The binder covered a largely helical face of the Smr domain of endonuclease MutS2 from Solidesulfovibrio magneticus. On this surface, acidic side chains lay among small hydrophobic patches, with loops at the edges.

Target: VDLRGMRADVAESELLAFVDNALLRGHGELEVIHGRGTGALRREVHRMLKDHPQVASFAIAPEDRGGDGMTMVTLK

Starting minibinder, 86 residues: MMTLEEAREEYKRAKEDYKRLKAELKEKGKKSPKIARLYEILTPPQVKRMFRFAEDAYEEGDRERLVALVRLLREHVERMEAAARA

In silico complex, binder last:
Amino acid sequence: VDLRGMRADVAESELLAFVDNALLRGHGELEVIHGRGTGALRREVHRMLKDHPQVASFAIAPEDRGGDGMTMVTLK
Amino acid sequence: MMTLEEAREEYKRAKEDYKRLKAELKEKGKKSPKIARLYEILTPPQVKRMFRFAEDAYEEGDRERLVALVRLLREHVERMEAAARA
Repeated sequence: VDLRGMRADVAESELLAFVDNALLRGHGELEVIHGRGTGALRREVHRMLKDHPQVASFAIAPEDRGGDGMTMVTLK
Repeated sequence: MMTLEEAREEYKRAKEDYKRLKAELKEKGKKSPKIARLYEILTPPQVKRMFRFAEDAYEEGDRERLVALVRLLREHVERMEAAARA
């Protein structure tokens, strides 16, 4: 999911919808594009993921897959 | 195009629907492992943050933001309604 350009509160809500849909479809992974910018959107995304009981883990993408502009998420 | 007042009314409706459906899924989950799993997926604490974001937009009179958030809340409620019939 690509959250770039969204207001932070809408972006977090869109991310929640994507996580819900992935879980309901039985997907175990998703990719979140938030961009580098000031880091504000990345921090909000990571806070949401950290607190989500159905998220197993998340990590910044390798440099060849977007680096610190993208977060890879593993779902439970 | 949804007006601010229409978005505020739909926000109230979504909030009531979420509350009702959360209770319904919890009760049905007691006898259905499938629904119990759907309850866990659809009622994470992050939904409360989504309602808080929408409440802020409601209070500020920010029509564009409230409409976007209400659309997402309504879609979430619809997923809960489908889950209750699983």

One target helix presented D9, V10, E12, S13, E14, L16, D20, L23 and L24, while target M48 and D51 to Q54 formed an adjoining patch. The binder met them with helices 2, 3 and 4. All complexes were modeled, so both structures and binding outcomes are predictions rather than measurements. Below, residues belong to the binder unless marked as the target's.

## Variant 1: Q46H and L69A

Together, Q46H and L69A were expected to reduce affinity sharply relative to the starting design. Q46 had rested against target L16, M48 and H52 and hydrogen-bonded to the target backbone at M48 and D51, while L69 had covered target V10. The variant could not be placed reliably, and neither substitution could be blamed alone.

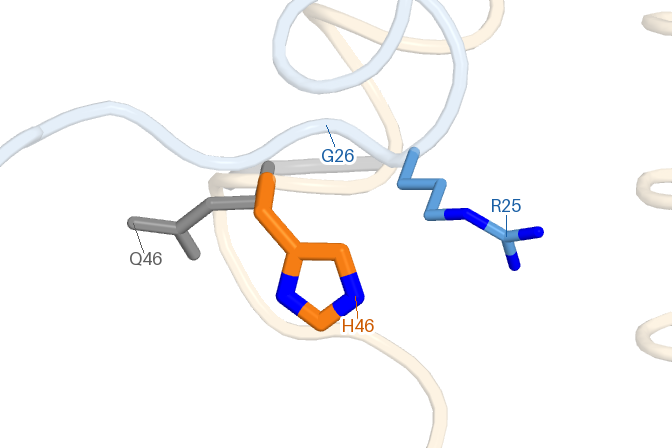
Q46H near target R25 and G26, with the old binder laid onto the new pose (old side chain gray, new orange, target residues blue). Each close-up shows one of several predicted models, with close polar atoms joined by dashes; the text goes by what most predictions agree on, which may be fewer bonds.

## Variant 2: R37D and V47Y

Pairing R37D with V47Y was expected to reduce affinity. V47 had only grazed target L16, whereas Y47 lay against it and hydrogen-bonded to target D20. However, D37 lost the arginine's hydrogen bond to target Q54, and Q46, L69 and R71 each lost an interaction, which may have outweighed the gain.

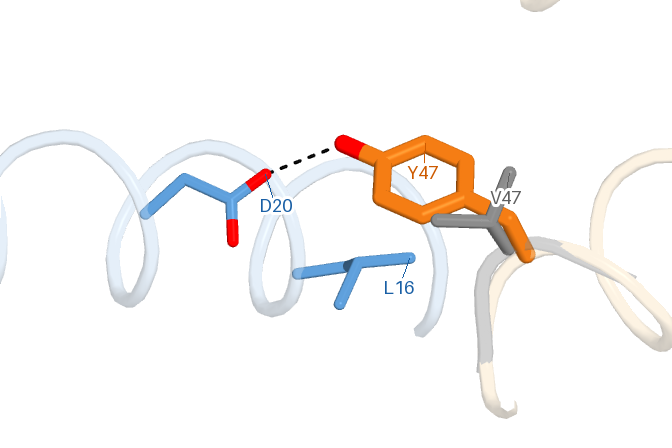
V47Y beside target L16 and D20.

## Variant 3: F53N

F53N, in helix 3, was expected to reduce affinity greatly. The phenylalanine had lain across target D9 and E12; asparagine kept the first contact and exchanged the second for a hydrogen bond. Despite some gains elsewhere, L69 left target V10 and R79 lost its salt bridge to target D20, so the cost may have extended beyond the missing ring.

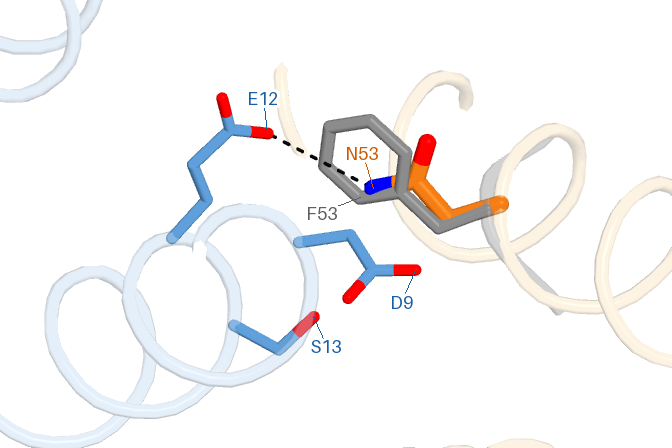
F53N with target D9, E12 and S13.

## Variant 4: R37E and F53Y

With R37E and F53Y, a large reduction in affinity was expected. Y53 preserved the ring's contacts and added hydrogen bonds to target E12 and R47, but E37 no longer engaged target Q54, and Q46 lost its bond to the backbone of target M48. The two substitutions' effects could not be separated.

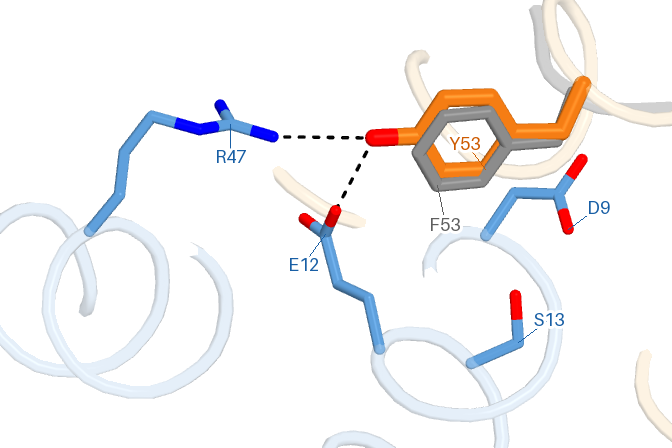
F53Y among target D9, E12, S13 and R47.

## Variant 5: F53N and L69F

Combining F53N with L69F was expected to enhance affinity, and this became the best design so far. N53 touched only target D9, but F69 on helix 4 spanned target D9, V10 and S13, where leucine had reached only the valine. Since F53N alone had fared badly, the rescue pointed to L69F, probably through the ring's broader packing surface.

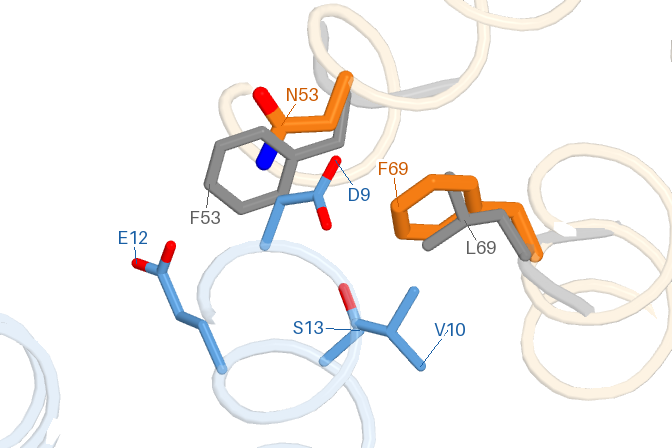
L69F and F53N facing target D9, V10, E12 and S13.

## Variant 6: K31R

K31R was expected to leave affinity about the same and was not kept. Neither basic side chain made lasting contact with the target from this helix 1 position, although N53 slipped off target D9.

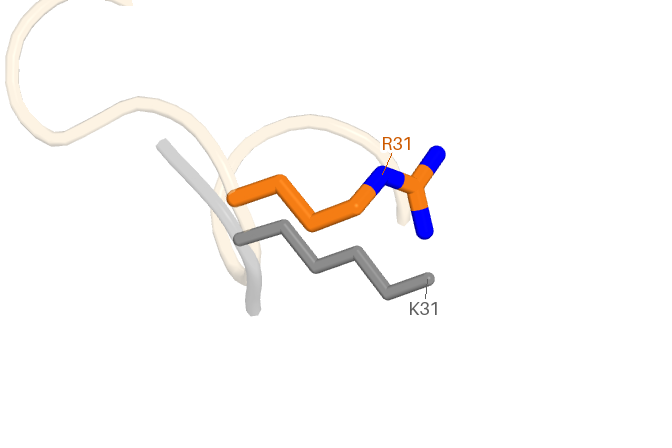
K31R, with no target residue close enough to draw.

## Variant 7: Y11L

A steep reduction in affinity was expected from Y11L. Y11, in helix 1, had made no stable target contact, yet the variant had no reliable binding geometry. Interface contacts did not explain this; the tyrosine may have supported the binder's own fold.

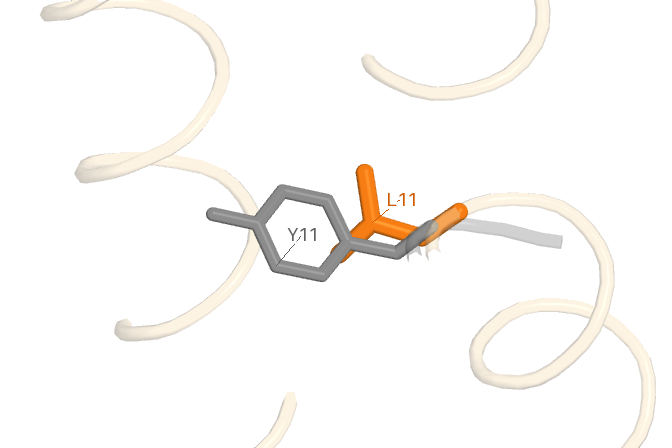
Y11L, with no target residue in drawing range.

## Variant 8: N53H

N53H was expected to reduce affinity substantially. The binder adopted a different pose, in which position 53 left target D9 to touch target L23 and hydrogen-bond to the backbone of target K76. These new contacts therefore belonged to a rearranged interface.

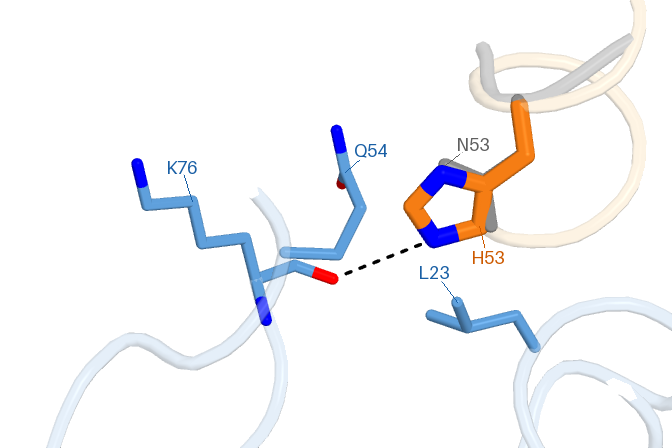
N53H near target L23, Q54 and K76, with the old binder laid onto the new pose.

## Variant 9: A68S

A68S, in helix 4, was expected to enhance affinity slightly and was carried forward. Serine sat against target V10 as alanine had, and its hydroxyl formed no new bond to the target, leaving the small gain unexplained.

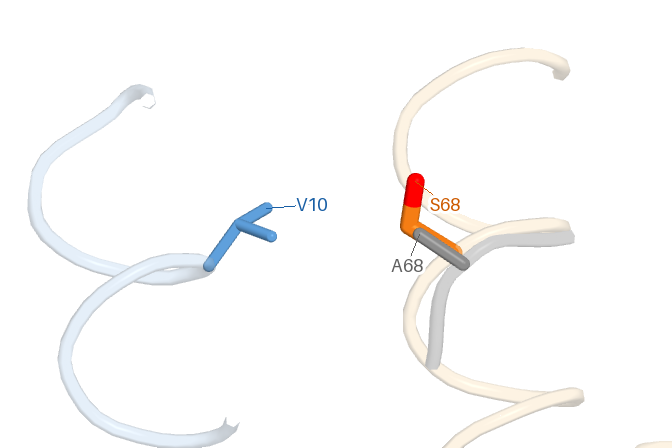
A68S next to target V10.

## Variant 10: K31R and L73A

Enhanced affinity was expected from K31R with L73A, and both joined the best design so far. Neither position engaged the target steadily before or after, though R65 replaced S68 against target V10. The earlier neutrality of K31R suggested an indirect effect of L73A on helix 4, but L73A was never tested alone.

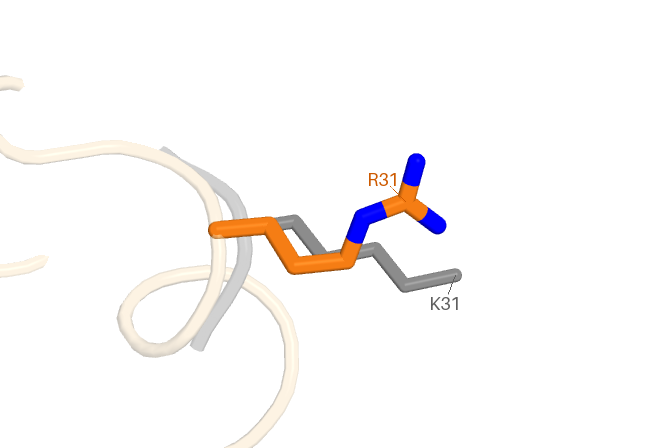
K31R, without any target residue near enough to show.

## Variant 11: D56N

D56N was expected to enhance affinity a little and was retained. This helix 3 position made no persistent target contact in either form, while S68 returned to target V10. Removing a negative charge may have eased repulsion from the acidic target face.

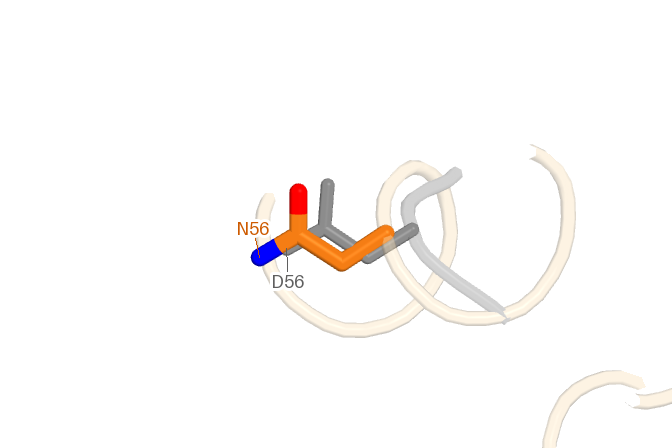
D56N, with no target residue nearby to draw.

## Variant 12: L42K and Q46I

L42K plus Q46I was expected to reduce affinity severely. L42 had leaned on target D20, and Q46 had hydrogen-bonded to the target backbone, which an isoleucine side chain cannot do. No dependable complex emerged, and either substitution could have been responsible.

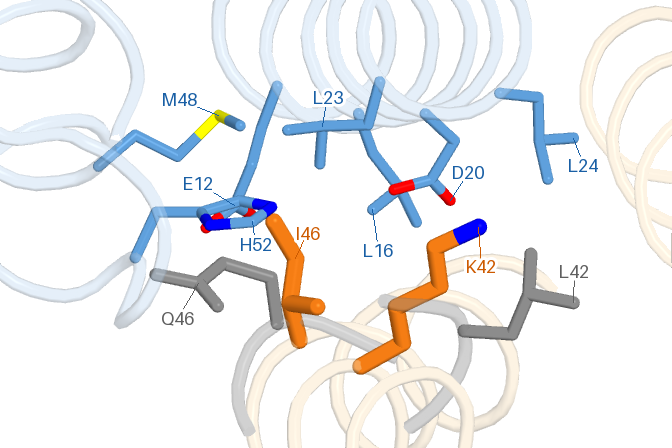
Q46I and L42K with target residues including L16, D20, M48 and H52.

## Variant 13: P45V and F69T

For P45V with F69T, the expectation was greatly reduced affinity. P45 had met target P53 at the start of helix 3, and F69 had covered target D9, V10 and S13. The binder's placement became uncertain, perhaps from losing proline's rigidity, the ring's bulk, or both.

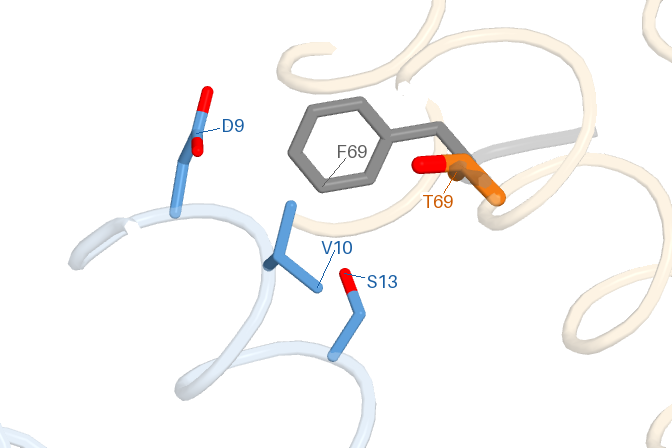
F69T opposite target D9, V10 and S13.

## Variant 14: N53F

The reversion N53F left expected affinity essentially unchanged, so N53 stayed. The ring regained target E12 and E60 paired with target R7, but L42, P44 and R49 each lost packing. With F69 present, a ring at position 53 appeared dispensable.

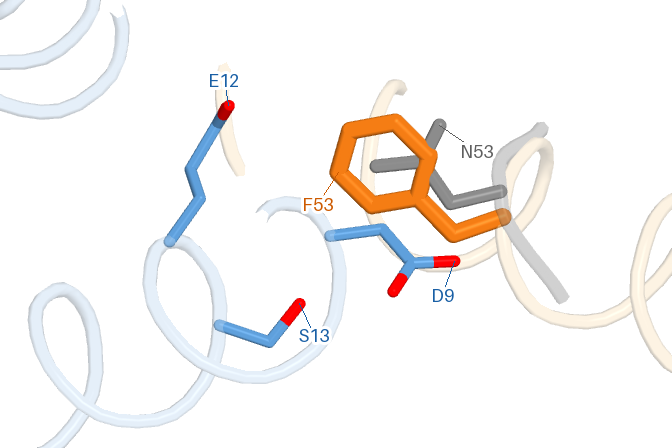
N53F beside target D9, E12 and S13.

## Variant 15: N53R

N53R was expected to reduce affinity sharply. Arginine stayed against target D9 and added salt bridges to target E12 and E44, but also approached the positively charged target R47, while S68 left target V10. Repulsion and the cost of desolvating a charge may have exceeded the benefit of the bridges.

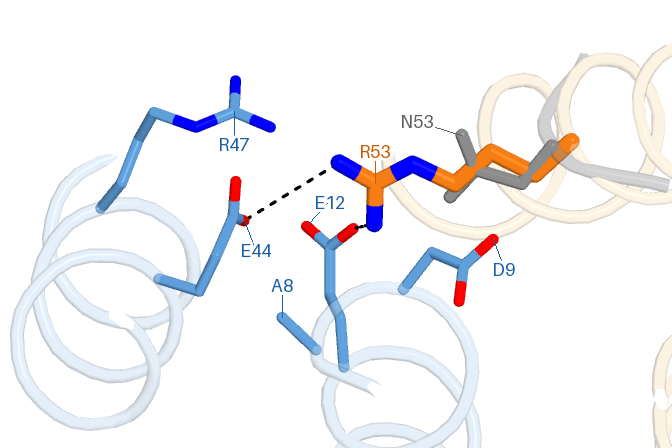
N53R among target A8, D9, E12, E44 and R47.

## Variant 16: R37I

A large reduction in affinity was expected for R37I, in helix 2. In the best design so far, R37 hydrogen-bonded to target Q54 and the backbone of target K76. Isoleucine could do neither, and I41, L42 and P44 also lost contacts, suggesting that this edge loosened despite gains at E60 and R79.

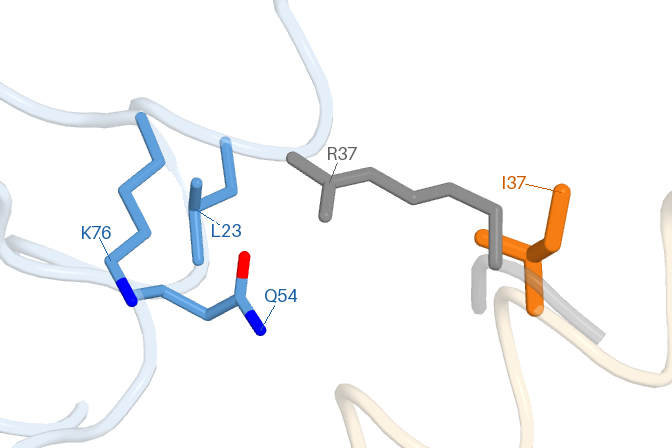
R37I near target L23, Q54 and K76.

## Variant 17: E40N

E40N was expected to reduce affinity. Both side chains merely brushed target Q54, but R37, a helical turn away, lost its hydrogen bonds to the target, and S68 left target V10. The glutamate may have helped hold that arginine in position.

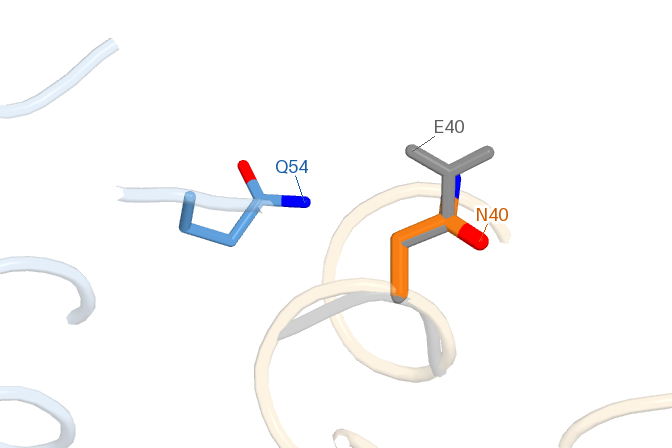
E40N beside target Q54.

## Variant 18: I41V and Q46L

Together, I41V and Q46L were expected to reduce affinity greatly. The shorter V41 kept target L23 but traded target L24 for target Q54. L46 packed against target E12, L16 and M48 without the glutamine's backbone hydrogen bonds. R37, L42 and P44 also lost contacts, and each substitution's share remained unresolved.

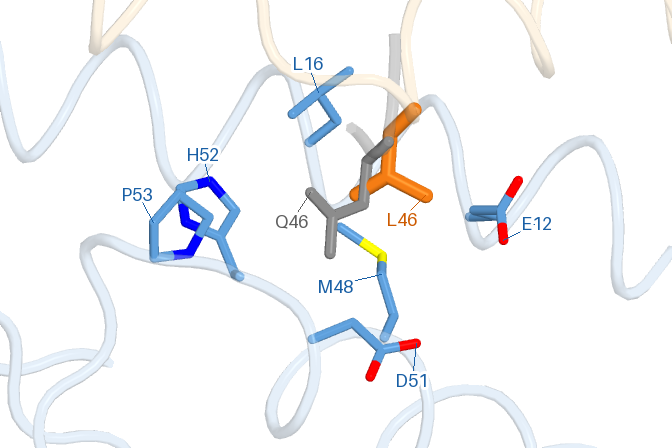
Q46L amid target E12, L16, M48, D51, H52 and P53.

## The resulting design

The best design overall carried F53N, L69F, A68S, K31R, L73A and D56N, which together were expected to enhance affinity greatly over the start. Its interface was modeled with confidence.

Final sequence: MMTLEEAREEYKRAKEDYKRLKAELKEKGKRSPKIARLYEILTPPQVKRMFRNAENAYEEGDRERLVSFVRLAREHVERMEAAARA

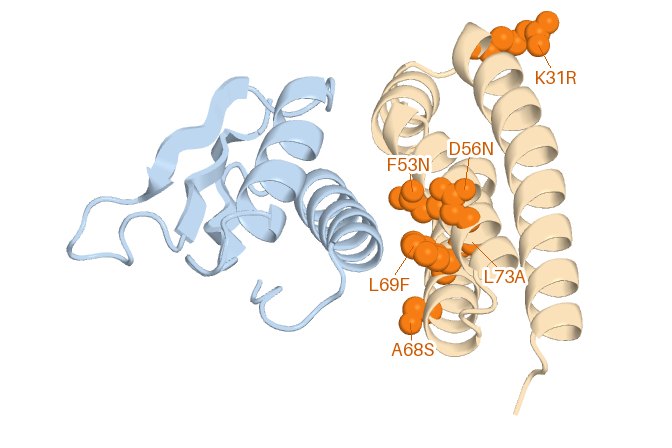
The final complex, with the target pale blue, the binder pale orange and side chains that differ from the start as orange spheres.

## What this target wanted

The predictions favored broad hydrophobic cover over target D9, V10 and S13, supplied by F69, with the small S68 alongside. At the other end they favored side chains able to hydrogen-bond to the target backbone: R37, apparently supported by E40, and Q46, flanked by packing from I41, L42, P44 and P45. Every replacement of Q46 fared badly, though always with a second substitution. The target's acidic residues were met by R49, R65, R71, H76 and R79, whose individual contributions went untested.

The predictions disfavored acidic or aliphatic replacements for R37, histidine or arginine at position 53 and, in paired substitutions, small residues at position 69. Asparagine served at position 53 only alongside F69. Away from the interface, they favored keeping Y11 and mildly preferred a neutral residue at position 56. Extra hydrogen bonds or salt bridges did not raise predicted affinity when they came with a nearby like charge or the loss of established contacts.